User: The target is the addiction module antidote protein, HigA family, from Betaproteobacteria.

Target sequence: MSAAAPSSPGRLVVPPLRPGRSPLRRAPAGIPVRAPWHPGRFLSRNYLEPLGLSQSEAARALGMSRRRLHEIVHGQRAMTPDTAIRCALLFGTDAAFWLALQSAWDSFHAWKALRATPHATLPRGAH

Starting nanobody: QVQLQESGGGLVQPGSSLRLSCAASGFTLSDPAMHWVRQAPGKGPEWVSIIDRYNGDINYATSVKGRFSISRDNPSKTLYLQMNSLRPEDSAVYYCARLTETYSGSGGFSPKFYRGQGTQVTVSS

In silico complex, binder last:
Amino acid sequence: MSAAAPSSPGRLVVPPLRPGRSPLRRAPAGIPVRAPWHPGRFLSRNYLEPLGLSQSEAARALGMSRRRLHEIVHGQRAMTPDTAIRCALLFGTDAAFWLALQSAWDSFHAWKALRATPHATLPRGAH
Amino acid sequence: QVQLQESGGGLVQPGSSLRLSCAASGFTLSDPAMHWVRQAPGKGPEWVSIIDRYNGDINYATSVKGRFSISRDNPSKTLYLQMNSLRPEDSAVYYCARLTETYSGSGGFSPKFYRGQGTQVTVSS
């Protein structure tokens, strides 16, 4: 964000009613600037592959089905808190490490989806 | 500075035992999970065993379970792999390994994979 950009802090403006002034097109603080890796890709590339741990062996060690692990590794399934704790135990990381990876992924994609949604009707509540 | 050095390999006959050692420095041995990984010529790495940092829980690859035993001695900063009933398919260079990660504030991670130079185990008929 440019230091010269005009803004109305604390004011929520529907996208973009005024050309050149679109604060809602900027992500709120805490949303990743770049597309992050899915935690499953991180798991595969930085833990399974260097250790030579097959998905079958990893699934057994994590106490989950091979299908479930395969879906996580390919970014088709979220890394839940349960899975994050299991990864922390197996690899010696903090569970917060895995949760942060999933949160970054979810936040980035939620913002991307919200930005693409027509502004006329935002859903009231989580439906 | 993290350093790991494996030793204790050698040439043995099938059915023999060996104990591998991994001398660690630059960190407290109990802080990370510690792994044994092996690599045969022309093949990718193969995970062997872990001792985790939380409860000291231990796991083994199916191919070695019941024959190999991982342990550590935290005062001497030494990780061990006791290998019994050795078979020709156990022939490989054996490495101890630890993994760490560095979290950047932008959501990027920089994991570091540490291992030593390895120790050769050859089981020949």
């Amino acid at each position: 964000m440019s230091a010269a950009a005009p803004s109305s802090p604390g004011r929520l403006v529907v996208p973009p009613l005024r050309p050149g002034r679109s604060p809602l097109r900027r992500a709120p603080a805490g949303i990743p600037v770049r597309a992050p890796w899915h935690p499953g890709r991180f798991l595969s590339r930085n833990y399974l592959e260097p250790l030579g741990l097959s998905q079958s062996e990893a699934a057994r060690a994590l106490g989950m089905s091979r299908r479930r692990l395969h879906e996580i590794v390919h970014g088709q399934r979220a890394m839940t808190p349960d899975t994050a704790i299991r990864c922390a135990l197996l690899f010696g990381t903090d569970a917060a490490f895995w949760l942060a990876l999933q949160s970054a992924w979810d936040s980035f994609h939620a913002w991307k989806a919200l930005r693409a949604t027509p502004h006329a009707t935002l859903p009231r509540g989580a439906h | 500075q993290v350093q790991l050095q494996e030793s204790g390999g050698g040439l043995v006959q099938p059915g023999s035992s060996l104990r591998l050692s991994c001398a660690a420095s630059g960190f407290t041995l109990s802080d990370p999970a510690m792994h044994w990984v092996r690599q045969a010529p022309g093949k990718g790495p193969e995970w062997v065993s872990i001792i985790d940092r939380y409860n000291g829980d231990i796991n083994y690859a199916t191919s070695v379970k019941g024959r190999f035993s991982i342990s550590r001695d935290n005062p001497s900063k030494t990780l061990y792999l006791q290998m019994n009933s050795l078979r020709p398919e156990d022939s490989a260079v054996y490495y101890c390994a630890r993994l760490t990660e560095t979290y950047s504030g932008s959501g990027g991670f920089s994991p570091k994979f540490y291992r030593g130079q390895g120790t050769q185990v050859t089981v020949s008929s």

All structures and binding effects here are computed, not measured.

What happens in the first step, L99→Y in the binder?

Expert: L99, in CDR3, rests against the target's Y47 and L51. Replacing it with tyrosine is predicted to be damaging, so the starting design remains the running best. No reliable binding pose emerges, but a large ring with a polar tip may fit poorly between those side chains.

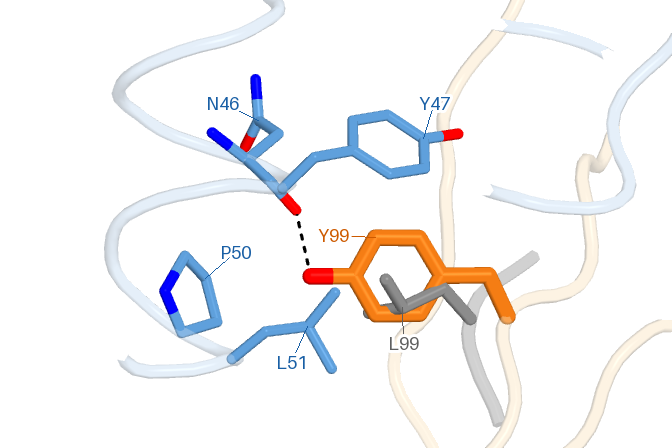
The L99→Y replacement, with the old side chain in gray, the new one in orange, and target residues N46, Y47, P50 and L51 in blue. In every panel, a dashed line is a polar contact in that particular model; the text counts only contacts that most of the models share.

User: What about Y54→G together with E101→P?

Expert: Y54, in CDR2, touches target L89 and hydrogen-bonds to the backbone of target T93. E101, in CDR3, hydrogen-bonds to target Y47 and lies against target T93 and F97. The pair comes out behind in the prediction and is dropped. Its placement is uncertain. Losing the aromatic ring and both hydrogen-bonding groups could be costly, though neither replacement can be blamed individually.

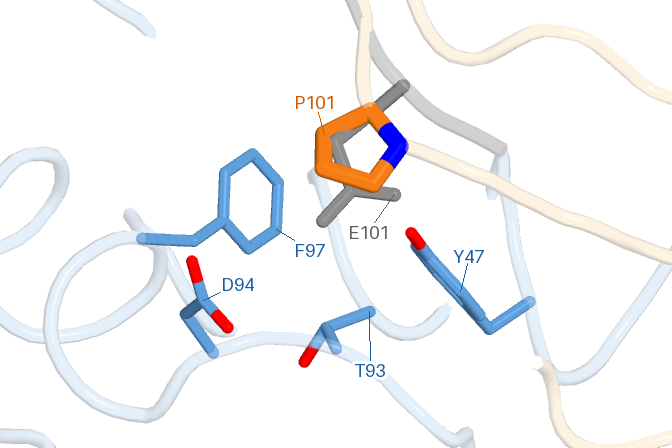
E101→P beside target Y47, T93, D94 and F97.

User: How does R53→N with L99→F fare?

Expert: R53, in CDR2, forms a salt bridge with target D94 and sits against target G92 and T93, hydrogen-bonding to their backbone. L99 touches target Y47 and L51. Predicted affinity falls, and neither replacement is kept. The new contacts are unresolved. Asparagine lacks arginine's charge and reach, and phenylalanine may be too bulky at 99, as tyrosine may be.

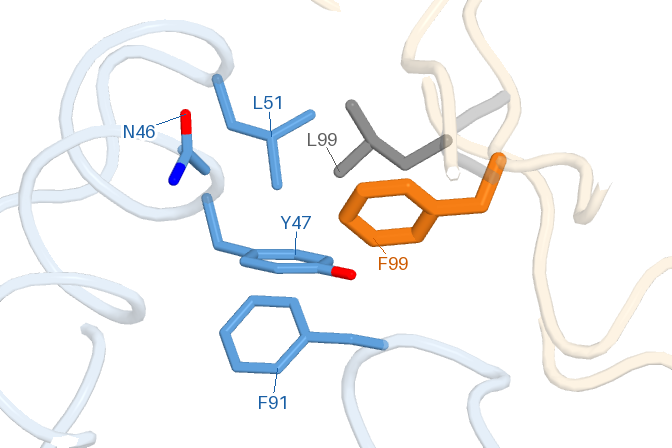
L99→F laid onto the earlier design's pose, near target Y47, L51 and F91.

User: And R53→M alone?

Expert: This removes the same arginine from its contacts with target G92, T93 and D94. It is predicted to be harmful and is discarded. There is no dependable pose, but methionine is also long and flexible, which suggests that the missing charge and hydrogen bonds matter in the starting design.

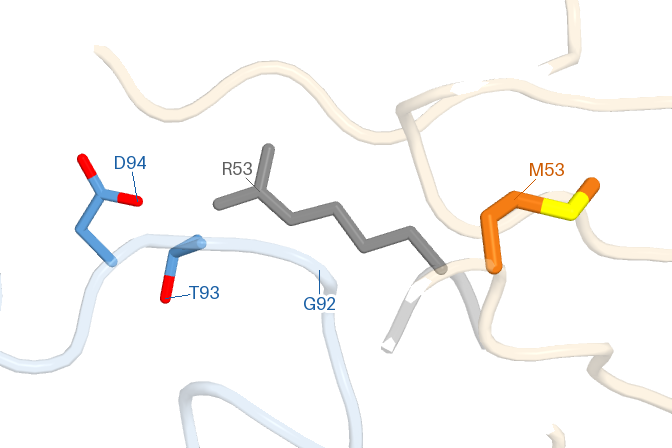
R53→M overlaid on the earlier pose, with target G92, T93 and D94.

User: What does R53→P with L99→I do?

Expert: R53 reaches the target's G92 to D94 stretch, while L99 meets target Y47 and L51. The combination is expected to reduce affinity, leaving the running best unchanged. The variant cannot be placed with confidence. Losing arginine's polar bonds may be enough to explain the result, so it says little about isoleucine.

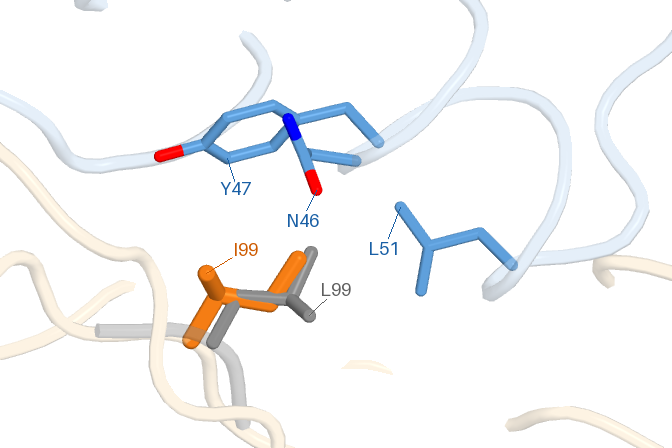
L99→I next to target N46, Y47 and L51.

User: What about H35→F and P111→Y?

Expert: H35, in CDR1, touches target L51, and P111, in CDR3, lies against target F42 and N46. Together the replacements are predicted to be damaging and are set aside. No clear pose shows why. Both enlarge a side chain at the interface, so crowding is plausible, particularly where tyrosine replaces compact proline.

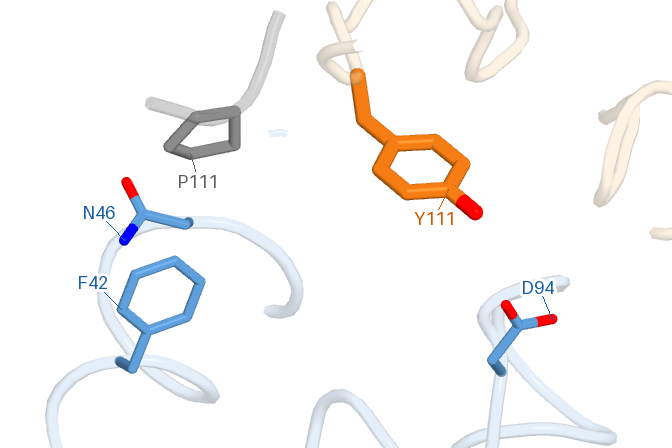
P111→Y superimposed on the earlier pose, near target F42, N46 and D94.

User: And H35→L with E101→L?

Expert: H35 leans on target L51, and E101 contacts target Y47, T93 and F97. This variant comes out behind the running best in the prediction and is not retained. Its geometry is unsettled. Two leucines add hydrophobic surface, but either might have an unsuitable shape or remove a useful polar group.

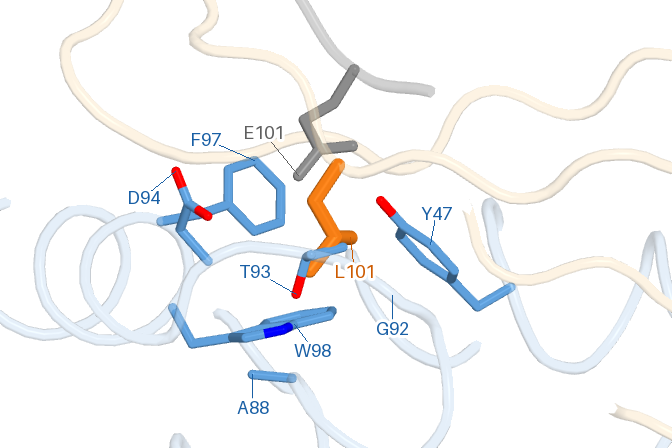
E101→L laid onto the earlier pose, among target residues including Y47, T93, F97 and W98.

User: How about R53→H with Y54→T?

Expert: Between them, these CDR2 neighbors contact target L89, G92, T93 and D94. Predicted affinity falls, so both original residues stay. Without a trustworthy pose the reason is a guess, but the shorter side chains may fail to reach the target, and histidine is usually uncharged.

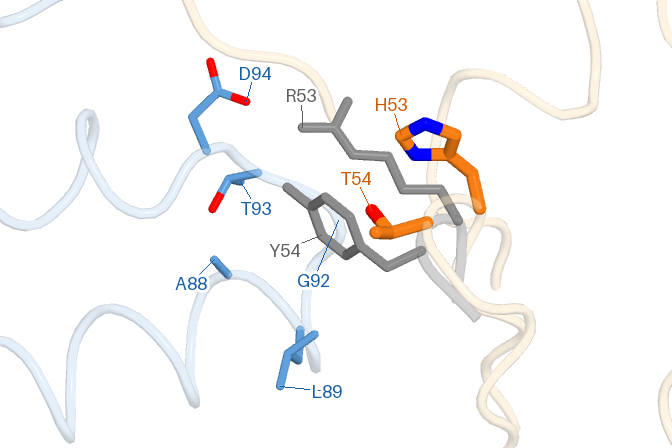
R53→H and Y54→T facing target L89, G92, T93 and D94.

User: What comes of R53→E with G107→R?

Expert: R53 pairs with target D94, whereas G107, in CDR3, has no persistent target contact. The step is predicted to be harmful and is not carried forward. The new contacts cannot be assigned. Glutamate could repel target D94, and giving up glycine could also change the shape of CDR3.

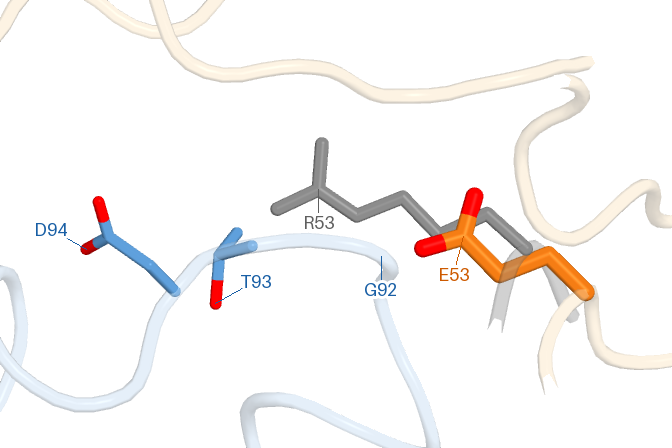
R53→E beside target G92, T93 and D94.

User: And E101→D with F113→L?

Expert: E101 meets target Y47, T93 and F97, and F113, also in CDR3, rests on target P50. The pair is predicted to be tolerated, with no clear gain, so the starting design is still the running best. The pose is uncertain here too. Keeping an acid at 101 and a hydrophobic group at 113 may make up for shortening both.

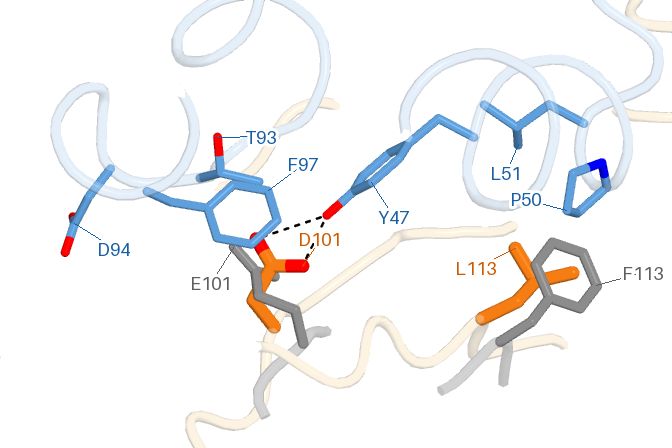
E101→D and F113→L with target Y47, P50, L51, T93 and F97.

User: What about I50→M with L99→I?

Expert: I50, in CDR2, touches target L90, and L99 touches target Y47 and L51. This step is predicted to be advantageous, and both replacements enter the running best. M50 and I99 keep the same partners, so the contacts alone do not explain the gain. Flexible methionine or β-branched isoleucine may fit these hydrophobic helix surfaces more closely, but their contributions cannot be separated.

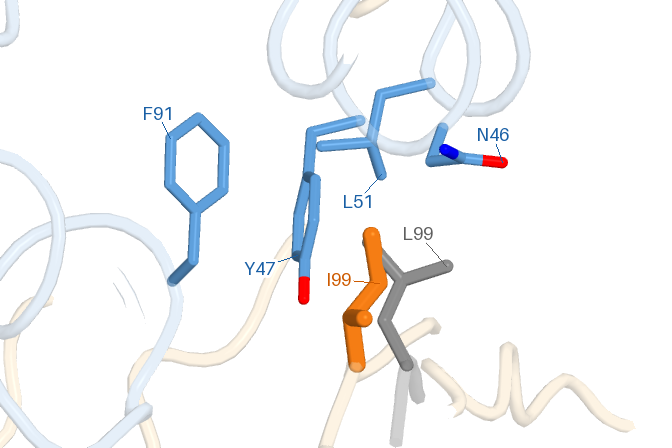
L99→I near target N46, Y47, L51 and F91.

User: From that design, what does I99→R do?

Expert: I99 sits against target Y47 and L51. Arginine is expected to reduce affinity, so isoleucine stays. No convincing pose is found. A long, charged side chain probably suits this hydrophobic spot poorly, and the tyrosine and phenylalanine variants are also consistent with limited room.

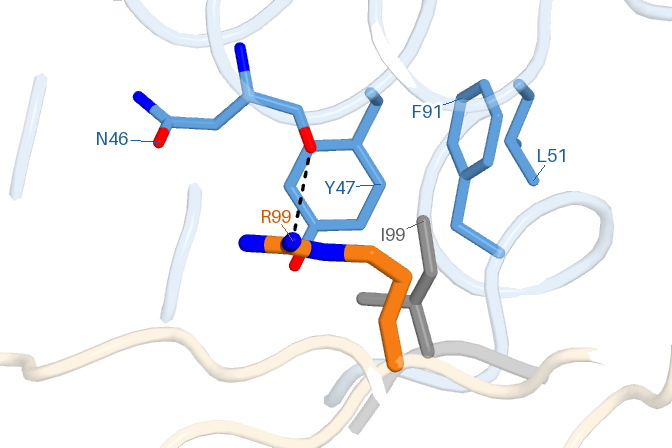
I99→R amid target N46, Y47, L51 and F91.

User: And H35→F by itself?

Expert: H35 contacts target L51. The replacement is predicted to be harmless but brings no advantage, so the running best keeps histidine. F35 retains the contact with target L51 and adds target F91, showing that an extra contact need not improve a design. The result also points toward P111→Y as the trouble in the earlier pair, although the background has since changed.

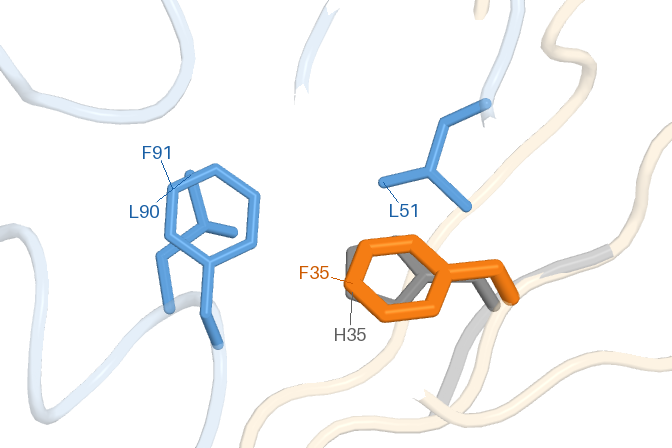
H35→F with target L51, L90 and F91.

User: What about E101→P by itself?

Expert: In the running best, E101 lies against target T93 and F97, without its initial hydrogen bond to target Y47. Predicted affinity rises, and proline is carried forward. P101 touches the same two residues, while binder T62 gains a hydrogen bond to target E57 elsewhere.

Proline may stiffen CDR3 and avoid burying an unpaired charge. The earlier loss alongside Y54→G could therefore reflect the glycine, or a background in which E101 still has its hydrogen bond.

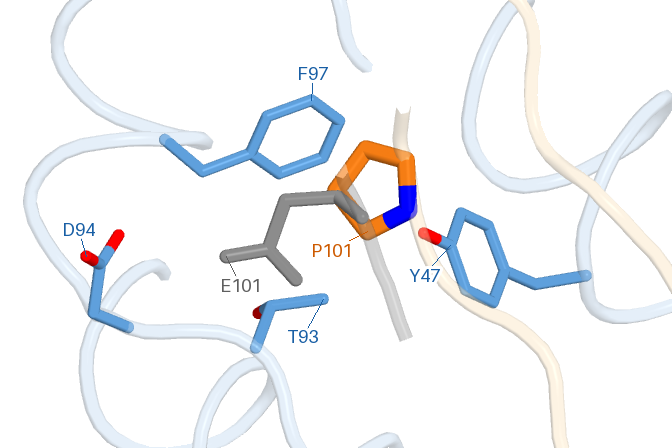
E101→P near target Y47, T93, D94 and F97.

User: How does D52→T with S110→K fare?

Expert: D52, in CDR2, only grazes target L89, and S110, in CDR3, makes no lasting target contact. The pair comes out ahead in the prediction and joins the running best. T52 brushes target L89 and L90, while K110 still has no regular partner. Nearby, binder T102 takes over the target F97 contact from P101, and binder F109 loses target L101.

These small shifts offer no clear explanation. Removing a charge beside two leucines might help, but neither replacement is tested alone.

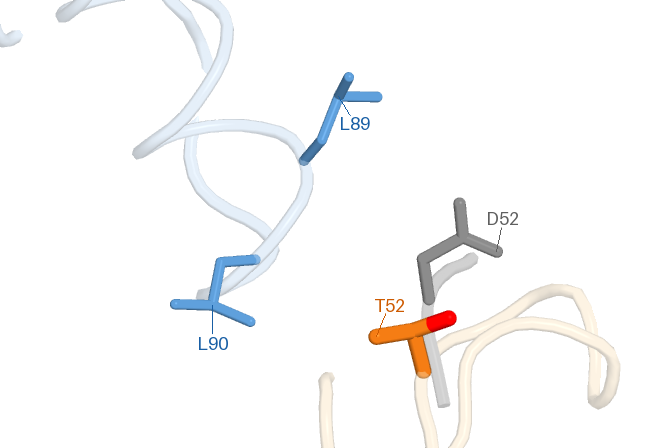
D52→T beside target L89 and L90.

User: What happens with A33→M?

Expert: A33, in CDR1, touches target F91. Predicted affinity is essentially unchanged, and alanine stays. M33 reaches target L90 as well as F91, so there seems to be room, but the added contact may only offset the cost of immobilizing a flexible side chain.

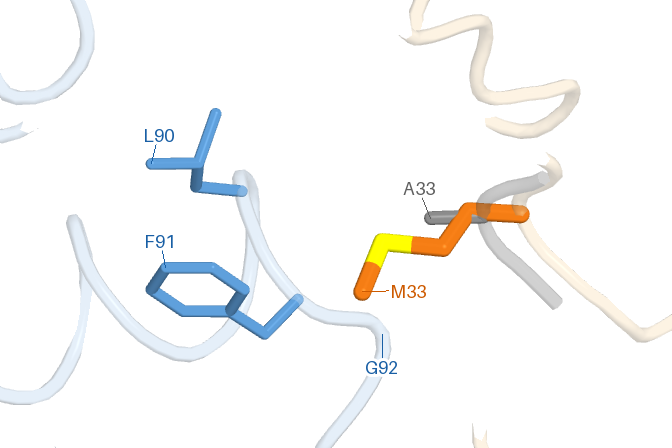
A33→M next to target L90, F91 and G92.

User: And P111→A?

Expert: In the running best, P111 lies against target F42, N46 and Y47. Alanine is predicted to be helpful and is adopted. A111 keeps target F42 and N46 but lets go of Y47. Binder F109 gains target A100 and regains target L101, and the contact with target F97 passes from binder T102 back to P101. A smaller, less constrained residue may let CDR3 settle better against the target's helices, with the benefit arising at other loop positions.

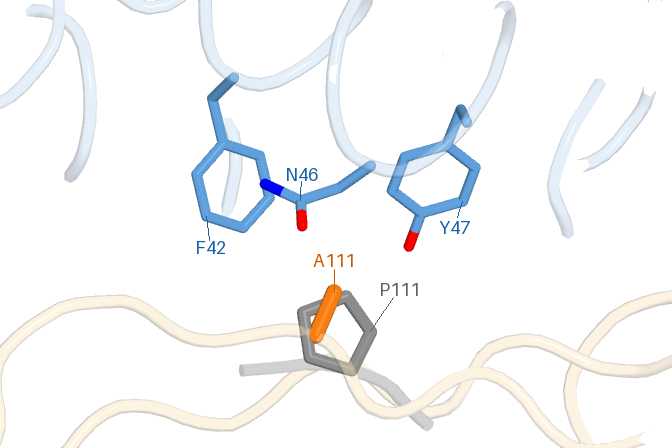
P111→A facing target F42, N46 and Y47.

User: Which design is best overall?

Expert: It is the one carrying I50→M, D52→T, L99→I, E101→P, S110→K and P111→A. It comes out far ahead of the start in the prediction, and its interface is modeled with confidence.

Final sequence: QVQLQESGGGLVQPGSSLRLSCAASGFTLSDPAMHWVRQAPGKGPEWVSMITRYNGDINYATSVKGRFSISRDNPSKTLYLQMNSLRPEDSAVYYCARITPTYSGSGGFKAKFYRGQGTQVTVSS

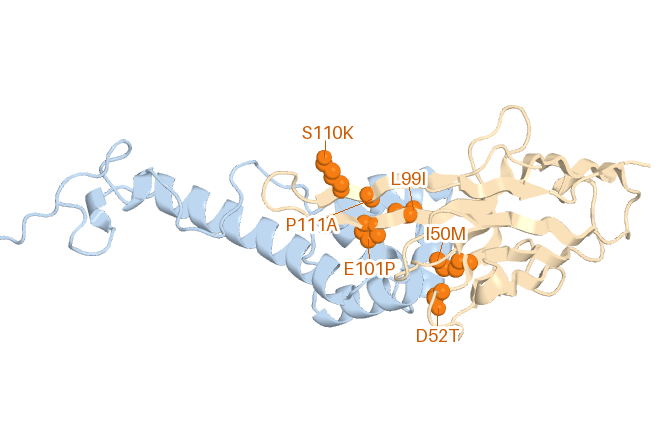
The whole final complex, with the target in pale blue, the binder in pale orange, and side chains that differ from the start as orange spheres.

User: What does this target want from a binder?

Expert: The predictions favor a largely hydrophobic surface, anchored by backbone hydrogen bonds. Binder H35, V37, W47 and I99 surround target L51. The framework contributes directly: binder W47 bonds backbone to backbone with target L51 and G52, binder P45 touches target G52, and the backbone of binder Y60 bonds to target R60. Binder A33 and M50 cover target F91 and L90, respectively. In CDR3, F113 rests on target P50, and the ring of F109 lies among target F42, F97, A100, L101 and A104.

At the varied positions, the predictions favor a medium aliphatic residue at 99, specifically isoleucine paired with methionine at 50, along with proline at 101 and a small residue at 111. Threonine at 52 and lysine at 110 are supported only as a pair. Larger hydrophobic residues at 33 and 35 are tolerated without benefit.

They argue against aromatic or long, charged residues at 99, and probably against bulk at 111. Arginine is also best kept at 53: every variant lacking it comes out behind the starting design in the prediction, although it is not among the final design's main contacts.